# An antibody Fv against the aromatic face of a bacterial cold-shock protein

An exposed tryptophan marks the binding site on this bacterial cold-shock protein. It lies on a sheet alongside tyrosine, phenylalanine and histidine rings, with a lysine on either flank.

Target: MHIGQVIWFNDSKGYGLIETDTGQTVFVHYSSIQSDGFRSLRQGQKVEFDLYEDEAKGYLARNVISC

Starting Fv: VH: QVQLQESGAEVMKPGASVKISCKATGYSSAYSLSEWMKQRPGGGLEYIGEIMLDDGRTYYNEKFKGKATFTADTSSNTAYMQLSSLTSEDSAVYYCARDYVIMQYWGQGTTLTVSS VL: DIELTQSPATLSVTPGDSVSLSCRASQSILNILHWYQQKSHEPPRLLIKYASTLESGIPSRFSGSGSGTDFTLSINSVETEDFGMYFCGQPYTSPDTFGGGTKLEIK

Folding the sequences together gives this model.
Amino acid sequence: MHIGQVIWFNDSKGYGLIETDTGQTVFVHYSSIQSDGFRSLRQGQKVEFDLYEDEAKGYLARNVISC
Amino acid sequence: QVQLQESGAEVMKPGASVKISCKATGYSSAYSLSEWMKQRPGGGLEYIGEIMLDDGRTYYNEKFKGKATFTADTSSNTAYMQLSSLTSEDSAVYYCARDYVIMQYWGQGTTLTVSS
Amino acid sequence: DIELTQSPATLSVTPGDSVSLSCRASQSILNILHWYQQKSHEPPRLLIKYASTLESGIPSRFSGSGSGTDFTLSINSVETEDFGMYFCGQPYTSPDTFGGGTKLEIK
């Protein structure tokens, strides 16, 4: 479980970026957001998530939960 | 190793349509984002838009709405861009790129020539 | 749209010189700025991501700095294979945009 802050999230594109507390930039797709309703994030929002590293795609967030 | 292979060069007449393909190998299609760029001879890069292969979600630069249409075939890890109602202004090299807003991998480019 | 202004338009240098290339954004894009190299008849190649992070496989003579609106690509001791075009690009605000480029050429 990692902690980060949302850099931006584009509702029209359905994805965004999180910066971790250790300085890594992580991709988040709307389907990875744990929510009962509209899956979106706001710039500056604090989140917890599972970090996955793919050699070709870089850092990905999974199971993203608002703090 | 990742490779993006675009379809070959095209020579087209005004008013026609063309479909450019971009196939990725050594690369998973899950959460795969395909971006498209236009580069005129001697010019800079212009972003056209993008498609998320696994759900088909698209985004188009306003300048290219009505000109470009994206589709994808997830089973072959291939993205497509169709350009319609071609004019000489569409003559350019077209690149596909992957992934995640970084554009780490680029196709070799597809040269389109529209004779007026 | 965010305008990226690159300067200078052309740099003429001798191999071994050190150079800096500028990219200025019309508004803050945080550190969401990437640098690309493009040689004649080739696609762009990613050099630096997120303003300062060197892409795997890129020589350590390349470095990037800056945040907000002012960004710099530096090449320490230019080698003959470094000549070509350099573009900055931003995906922070839609639509994505690129700078007009800086041509690095042999003197």
């Amino acid at each position: 479980m990692h902690i980060g802050q949302v850099i931006w999230f584009n509702d029209s594109k359905g994805y965004g970026l999180i910066e971790t507390d250790t300085g890594q930039t992580v991709f988040v797709h709307y389907s990875s957001i744990q929510s009962d309703g509209f899956r979106s994030l706001r710039q500056g929002q604090k989140v917890e998530f599972d970090l996955y590293e793919d050699e070709a795609k870089g850092y990905l967030a999974r199971n993203v939960i608002s703090c | 190793q990742v490779q993006l292979q675009e379809s070959g060069a095209e020579v087209m007449k005004p008013g026609a349509s063309v479909k450019i393909s971009c196939k990725a190998t050594g690369y998973s299609s899950a959460y795969s984002l395909s971006e498209w760029m236009k580069q005129r001879p001697g010019g800079g890069l212009e972003y056209i838009g993008e498609i998320m292969l696994d759900d088909g979600r698209t985004y188009y630069n306003e300048k290219f709405k009505g000109k470009a249409t994206f589709t994808a075939d997830t089973s072959s890890n291939t993205a497509y861009m169709q350009l319609s109602s071609l004019t000489s202004e569409d003559s350019a090299v077209y690149y596909c790129a992957r992934d995640y807003v970084i554009m780490q991998y680029w196709g070799q480019g597809t040269t389109l020539t529209v004779s007026s | 749209d965010i305008e990226l202004t690159q300067s200078p338009a052309t740099l003429s240098v001798t191999p071994g010189d050190s150079v800096s290339l500028s990219c200025r954004a019309s508004q803050s894009i945080l550190n969401i700025l990437h640098w690309y190299q493009q040689k004649s008849h080739e696609p762009p190649r990613l050099l630096i991501k997120y303003a300062s992070t060197l892409e795997s496989g890129i020589p350590s003579r390349f470095s990037g700095s800056g945040s907000g609106t002012d960004f710099t690509l530096s090449i320490n001791s230019v080698e003959t294979e470094d000549f070509g075009m350099y573009f900055c690009g931003q995906p922070y605000t839609s639509p994505d945009t690129f700078g007009g480029g800086t041509k690095l050429e042999i003197k």

All structures and binding outcomes described here come from computation, and none has been measured. Numbering runs sequentially along each chain, without an antibody numbering scheme. Each round mutates the template, the best design so far, and is judged against it.

## 1. Heavy-chain S28D and Y59E, light-chain Y50T

Heavy-chain Ser28 hydrogen-bonds to target Lys57, heavy-chain Tyr59 lies against target Lys13, and light-chain Tyr50 covers target Leu17 and Thr25. With S28D, Y59E and Y50T, predicted affinity is essentially unchanged, and the template stays. Asp28 forms a salt bridge with Lys57, but Glu59 and Thr50 only graze the target, so lost packing may cancel any electrostatic gain.

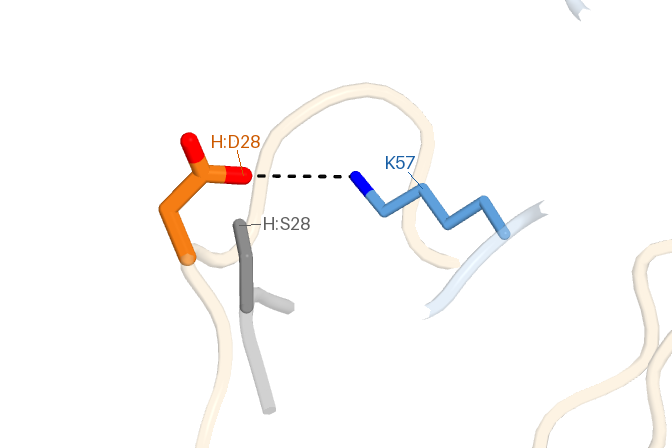
Heavy-chain S28D beside target Lys57, with the old side chain gray, the new one orange and the target blue. These views use one predicted model apiece and draw its polar contacts as dashes; the description keeps to bonds found in a majority of the models.

## 2. Light-chain Y50V, Y92R and S94A

Light-chain Tyr50 rests on target Leu17 and Thr25, Tyr92 on target Trp8, and Ser94 hydrogen-bonds to target Asn10. Their replacement by Y50V, Y92R and S94A is predicted to weaken binding and is discarded. Arg92 still meets Trp8 and bonds to target Gln43, but Val50 and Ala94 make little contact. Lost ring surface and a lost hydrogen bond are plausible, inseparable causes.

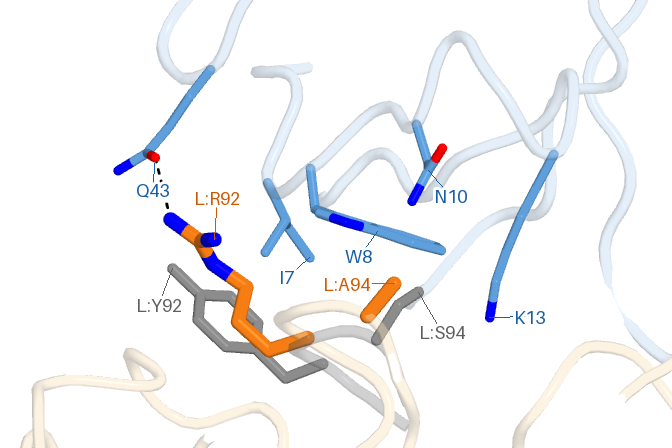
Light-chain Y92R and S94A with target Trp8, Asn10, Lys13 and Gln43.

## 3. Heavy-chain Y31M

Y31M replaces a CDR-H1 ring that leans on target His29. The variant ranks about level and is not kept. Methionine lies against the same histidine, suggesting that this contact needs no aromatic partner.

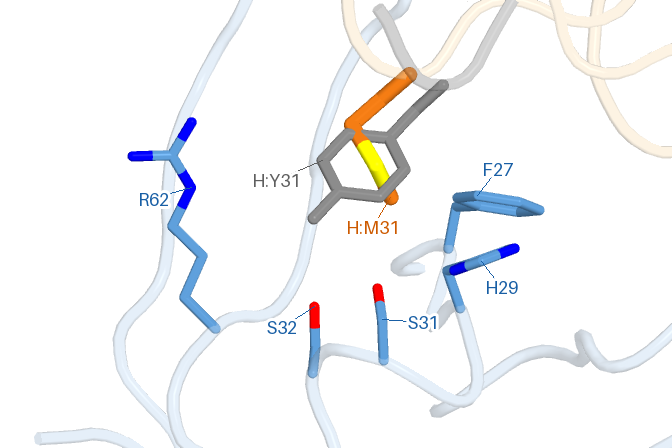
Heavy-chain Y31M near target His29, Ser31 and Ser32.

## 4. Heavy-chain M52E

Met52, in CDR-H2, also packs against target His29. M52E is expected to enhance affinity and becomes the template. Glutamate keeps the packing and adds a hydrogen bond to the imidazole, a polar match that probably explains the gain. Nearby, heavy-chain Tyr100 trades its packing on target Lys57 and Leu60 for Tyr15 and His29.

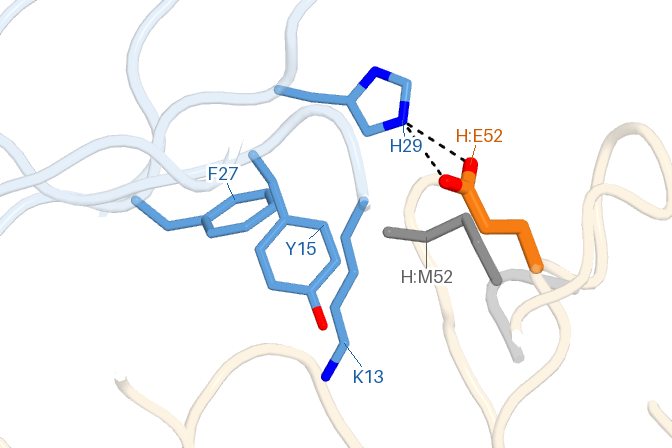
Heavy-chain M52E with target Tyr15, Phe27 and His29.

## 5. Heavy-chain Y27T, Y31G and D55Q

Heavy-chain Tyr27 covers target Ala56 and Lys57, Tyr31 contacts target His29, Ser32 and Lys57, and Asp55 brushes target Tyr30. Together, Y27T, Y31G and D55Q leave predicted affinity much as it was, and the template stands. Thr27 hydrogen-bonds to Lys57, while Gly31 and Gln55 scarcely engage. Either the new bond compensates or the two rings contribute little.

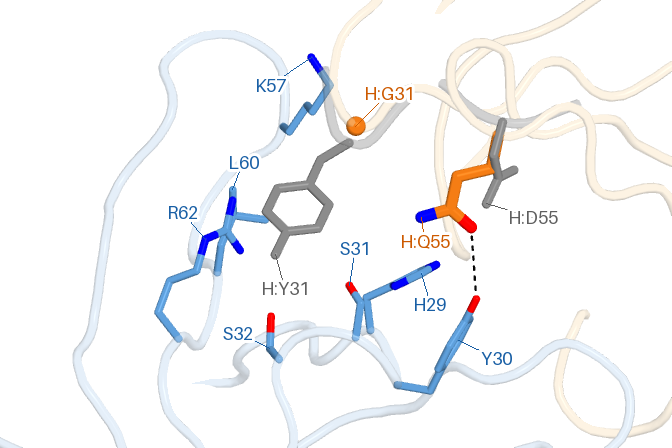
Heavy-chain Y31G and D55Q with target His29, Tyr30, Ser32 and Lys57.

## 6. Heavy-chain S32P, light-chain Y50F and S94L

Heavy-chain Ser32 just reaches target Lys57, light-chain Tyr50 covers target Leu17 and Thr25, and light-chain Ser94 bonds to target Asn10. The combination of S32P, Y50F and S94L ranks lower and is dropped. Phe50 retains Leu17, and Leu94 exchanges the hydrogen bond for packing on target Ser12 and Lys13. Pro32 makes no lasting contact and may distort CDR-H1, where Tyr27 and Ser28 lose contacts with Lys57.

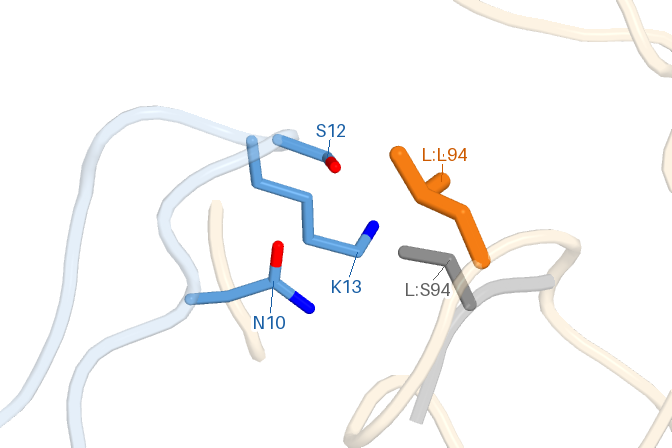
Light-chain S94L with target Asn10, Ser12 and Lys13.

## 7. Heavy-chain Y31M and D99V

Y31M removes the tyrosine contacting target His29, Ser32 and Lys57, while D99V replaces a CDR-H3 aspartate that hardly reaches Lys57. Predicted affinity rises, and both mutations enter the template. The pose shifts: Val99 packs on target Tyr15, heavy-chain Glu35 forms a salt bridge with target Lys13, and Met31 has no stable contact. A nonpolar group plausibly suits the tyrosine ring, but D99V is never tested alone, so the credit is shared.

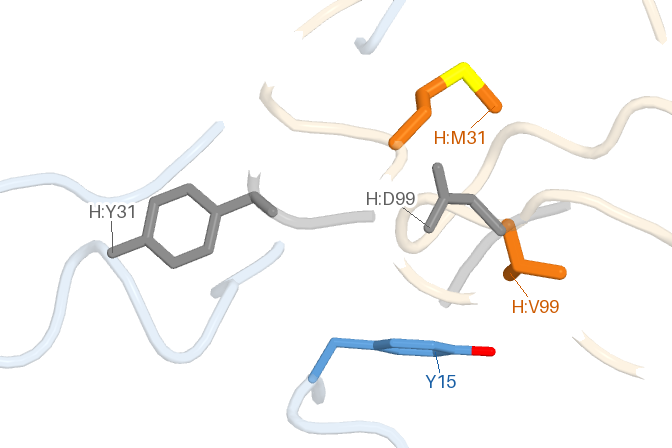
Heavy-chain Y31M and D99V near target Tyr15, with the old binder laid onto the new pose.

## 8. Heavy-chain V101G

Heavy-chain Val101 sits on target Tyr15, Phe27 and His29. V101G is inferior by the score and is set aside. Glycine makes no persistent contact, and in this version of CDR-H3 nothing appears to make up for the lost packing.

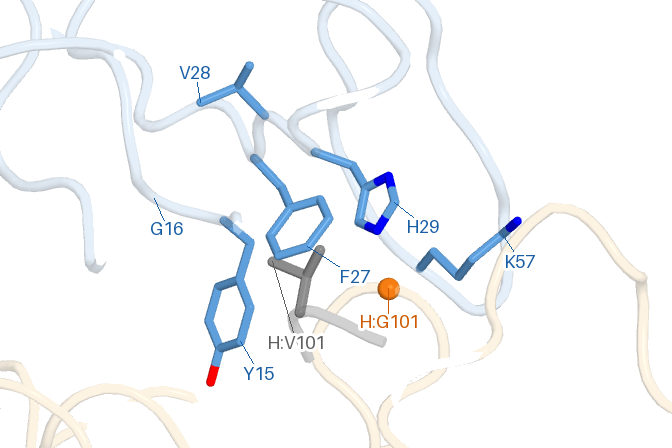
Heavy-chain V101G over target Tyr15, Phe27 and His29.

## 9. Heavy-chain V99A and V101L, light-chain P91D

Heavy-chain Val99 touches target Tyr15, and Val101 spans target Tyr15, Phe27 and His29. Light-chain Pro91 meets target Lys13 and bonds through its backbone to target Asn10. V99A, V101L and P91D together are expected to reduce affinity, so the template remains. Ala99 loses Tyr15 and Leu101 loses His29, although Leu101 and Asp91 both hydrogen-bond to Tyr15. The new bonds may not repay the lost packing.

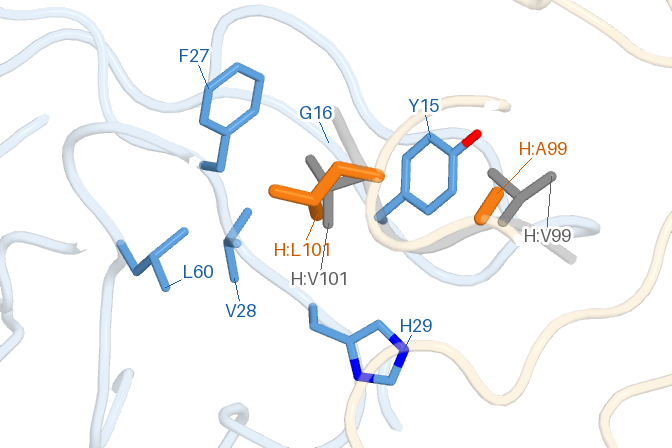
Heavy-chain V101L and V99A with target Tyr15, Phe27 and His29.

## 10. Heavy-chain Y100L and V101G

Heavy-chain Tyr100 lies against target His29 and Lys57, next to Val101 on the aromatic patch. Y100L with V101G makes no appreciable difference to predicted binding and is not retained. Leu100 keeps Lys57 and Gly101 skims the surface, while heavy-chain Met31 and Leu33 take up His29 and Tyr15. Since V101G alone ranks lower, the smaller residue at 100 seems to offset its cost, perhaps by letting neighbors move in.

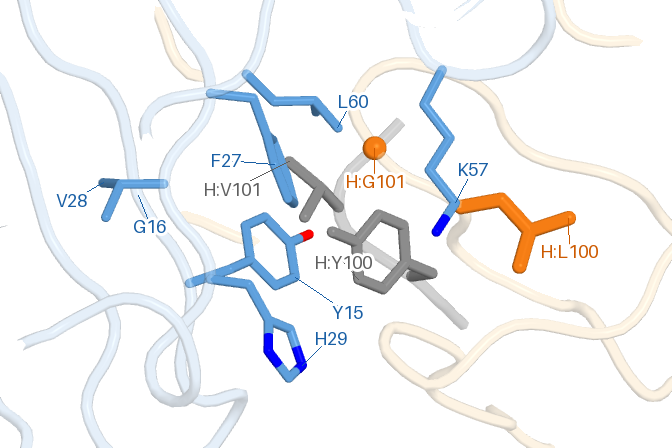
Heavy-chain V101G and Y100L with target Tyr15, Phe27, His29 and Lys57.

## 11. Heavy-chain D54P, light-chain Y50L and T93L

Heavy-chain Asp54 and light-chain Thr93 only brush target Tyr30 and Asn10, respectively, whereas light-chain Tyr50 packs on target Leu17 and Phe27. After D54P, Y50L and T93L, the design ranks about the same, leaving the template in place. Leu50 keeps Leu17, and the other two remain peripheral. The pose shifts, and gains by CDR-H1 may balance heavy-chain losses at target Lys13 and Tyr15.

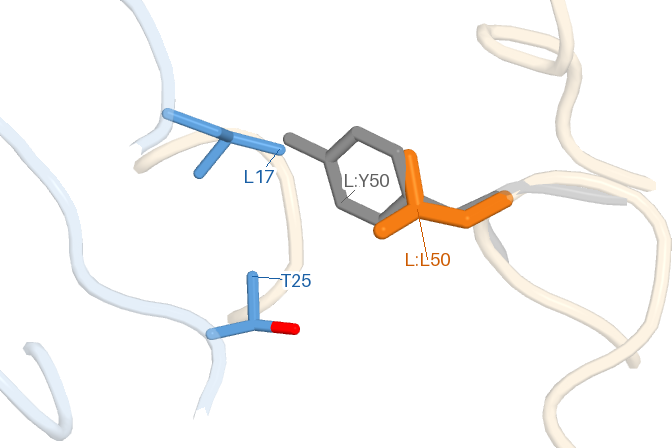
Light-chain Y50L with target Leu17 and Thr25, the old binder laid onto the new pose.

## 12. Heavy-chain Y100A, V101G and M103N

In CDR-H3, Tyr100 contacts target His29 and Lys57, Val101 the aromatic patch, and Met103 target Ala56 and Lys57. Y100A, V101G and M103N are jointly predicted to strengthen binding, and all are carried forward. Ala100 still packs on Lys57, Gly101 makes only glancing contact, and Asn103 hydrogen-bonds to the Ala56 backbone. Heavy-chain Tyr27 and Ser28 regain their hold on these two target residues. A slimmer CDR-H3 may let both binder loops close around them, though no single mutation can be credited.

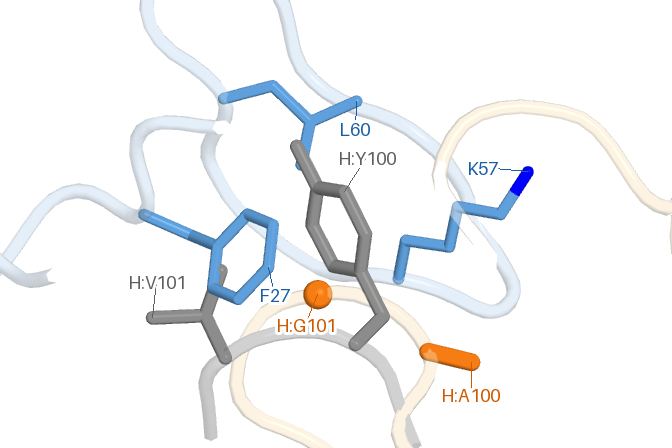
Heavy-chain V101G and Y100A with target Phe27, Lys57 and Leu60, the old binder laid onto the new pose.

## 13. Heavy-chain G101K, light-chain I32L

Heavy-chain Gly101 skims target Phe27, Lys57 and Leu60, and light-chain Ile32 rests on target Trp8. With G101K and I32L, predicted affinity falls sharply, and both are discarded. Leu32 preserves the tryptophan contact. Lys101 forms a salt bridge with target Asp54 but brings positive charge close to Lys57, which loses its bonds to heavy-chain Ser28. Repulsion and crowding are the likely causes.

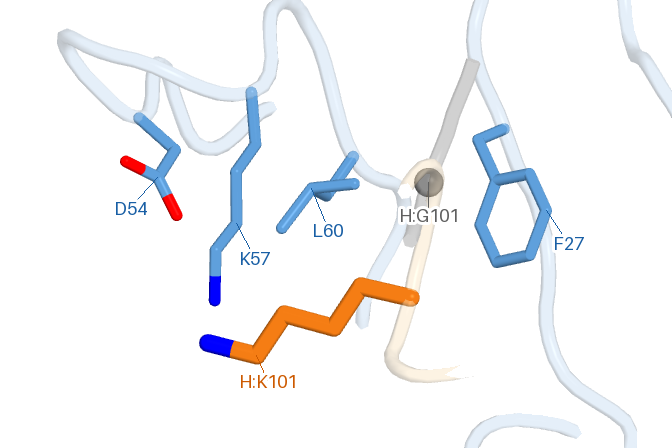
Heavy-chain G101K among target Phe27, Asp54, Lys57 and Leu60.

## 14. Heavy-chain L33Y and E50I, light-chain Y50P

Heavy-chain Leu33 packs on target Lys13 and Tyr15, heavy-chain Glu50 forms a salt bridge with Lys13, and light-chain Tyr50 covers target Leu17. The variant carrying L33Y, E50I and Y50P ranks far lower and is dropped. Tyr33 gains hydrogen bonds to target His29 and the Lys13 backbone, but Ile50 cannot pair with a charge and Pro50 leaves the interface. Depriving the enclosed lysine of an acid probably contributes.

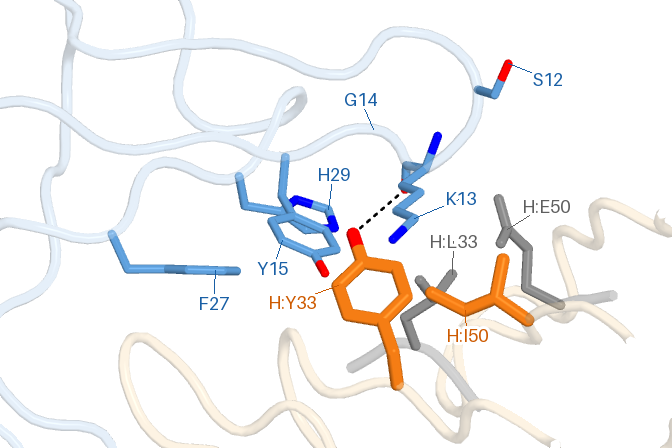
Heavy-chain L33Y and E50I with target Lys13, Tyr15 and His29.

## 15. Heavy-chain N103V, light-chain P91L

Heavy-chain Asn103 bonds to the backbone of target Ala56, and light-chain Pro91 uses its own backbone to bond to target Asn10. N103V with P91L is expected to reduce affinity greatly, so the template holds. Leu91 keeps its bond and adds packing on target Trp8 and Lys13, but Val103 cannot replace the amide, and heavy-chain Ser28 lets go of target Lys57. Either the lost bonds or the added bulk could be responsible.

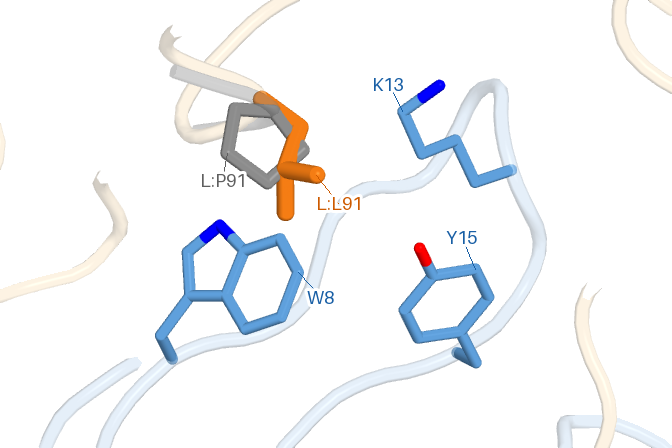
Light-chain P91L with target Trp8, Lys13 and Tyr15.

## The resulting design and what the target asks of a binder

The best design comes from round 12 and carries heavy-chain Y31M, M52E, D99V, Y100A, V101G and M103N. It ranks far higher than the starting Fv, and its interface is predicted with confidence.

Final Fv: VH: QVQLQESGAEVMKPGASVKISCKATGYSSAMSLSEWMKQRPGGGLEYIGEIELDDGRTYYNEKFKGKATFTADTSSNTAYMQLSSLTSEDSAVYYCARVAGINQYWGQGTTLTVSS VL: DIELTQSPATLSVTPGDSVSLSCRASQSILNILHWYQQKSHEPPRLLIKYASTLESGIPSRFSGSGSGTDFTLSINSVETEDFGMYFCGQPYTSPDTFGGGTKLEIK

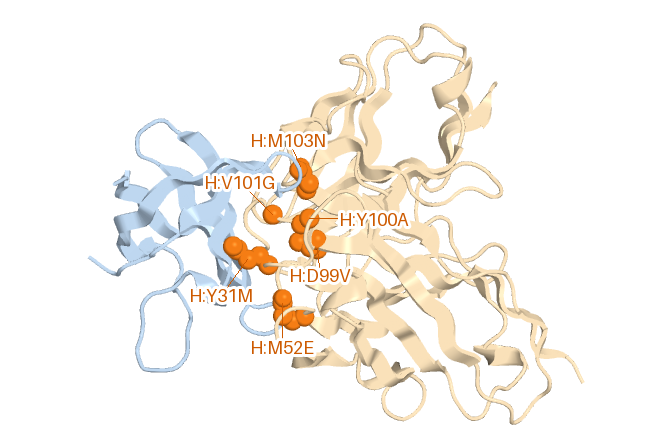
The final complex, with the target pale blue, the binder pale orange and side chains that differ from the start as orange spheres.

The predictions favor a binder that holds both flanking lysines. Target Lys13 takes a cluster of acids: heavy-chain Glu35 and Glu50 and light-chain Asp96. Target Ala56 and Lys57 take hydrogen bonds from heavy-chain Ser28, Asn103 and Tyr105 and the backbones of Ala30 and Ile102, with small residues at 100 and 101 favored together.

Between the lysines, target His29 prefers a hydrogen-bond partner, heavy-chain Glu52, which is the only gain traced to a single mutation. Aliphatic heavy-chain Leu33, Val99 and Ile102 cover target Tyr15 and Phe27, while light-chain Ile32 and Tyr92 cover Trp8.

The models argue against positive charge beside Lys57, removing an acid from Lys13, losing the bond to the Ala56 backbone, and trimming heavy-chain Val101 on its own. All but the last of these warnings are inferred from combined mutations.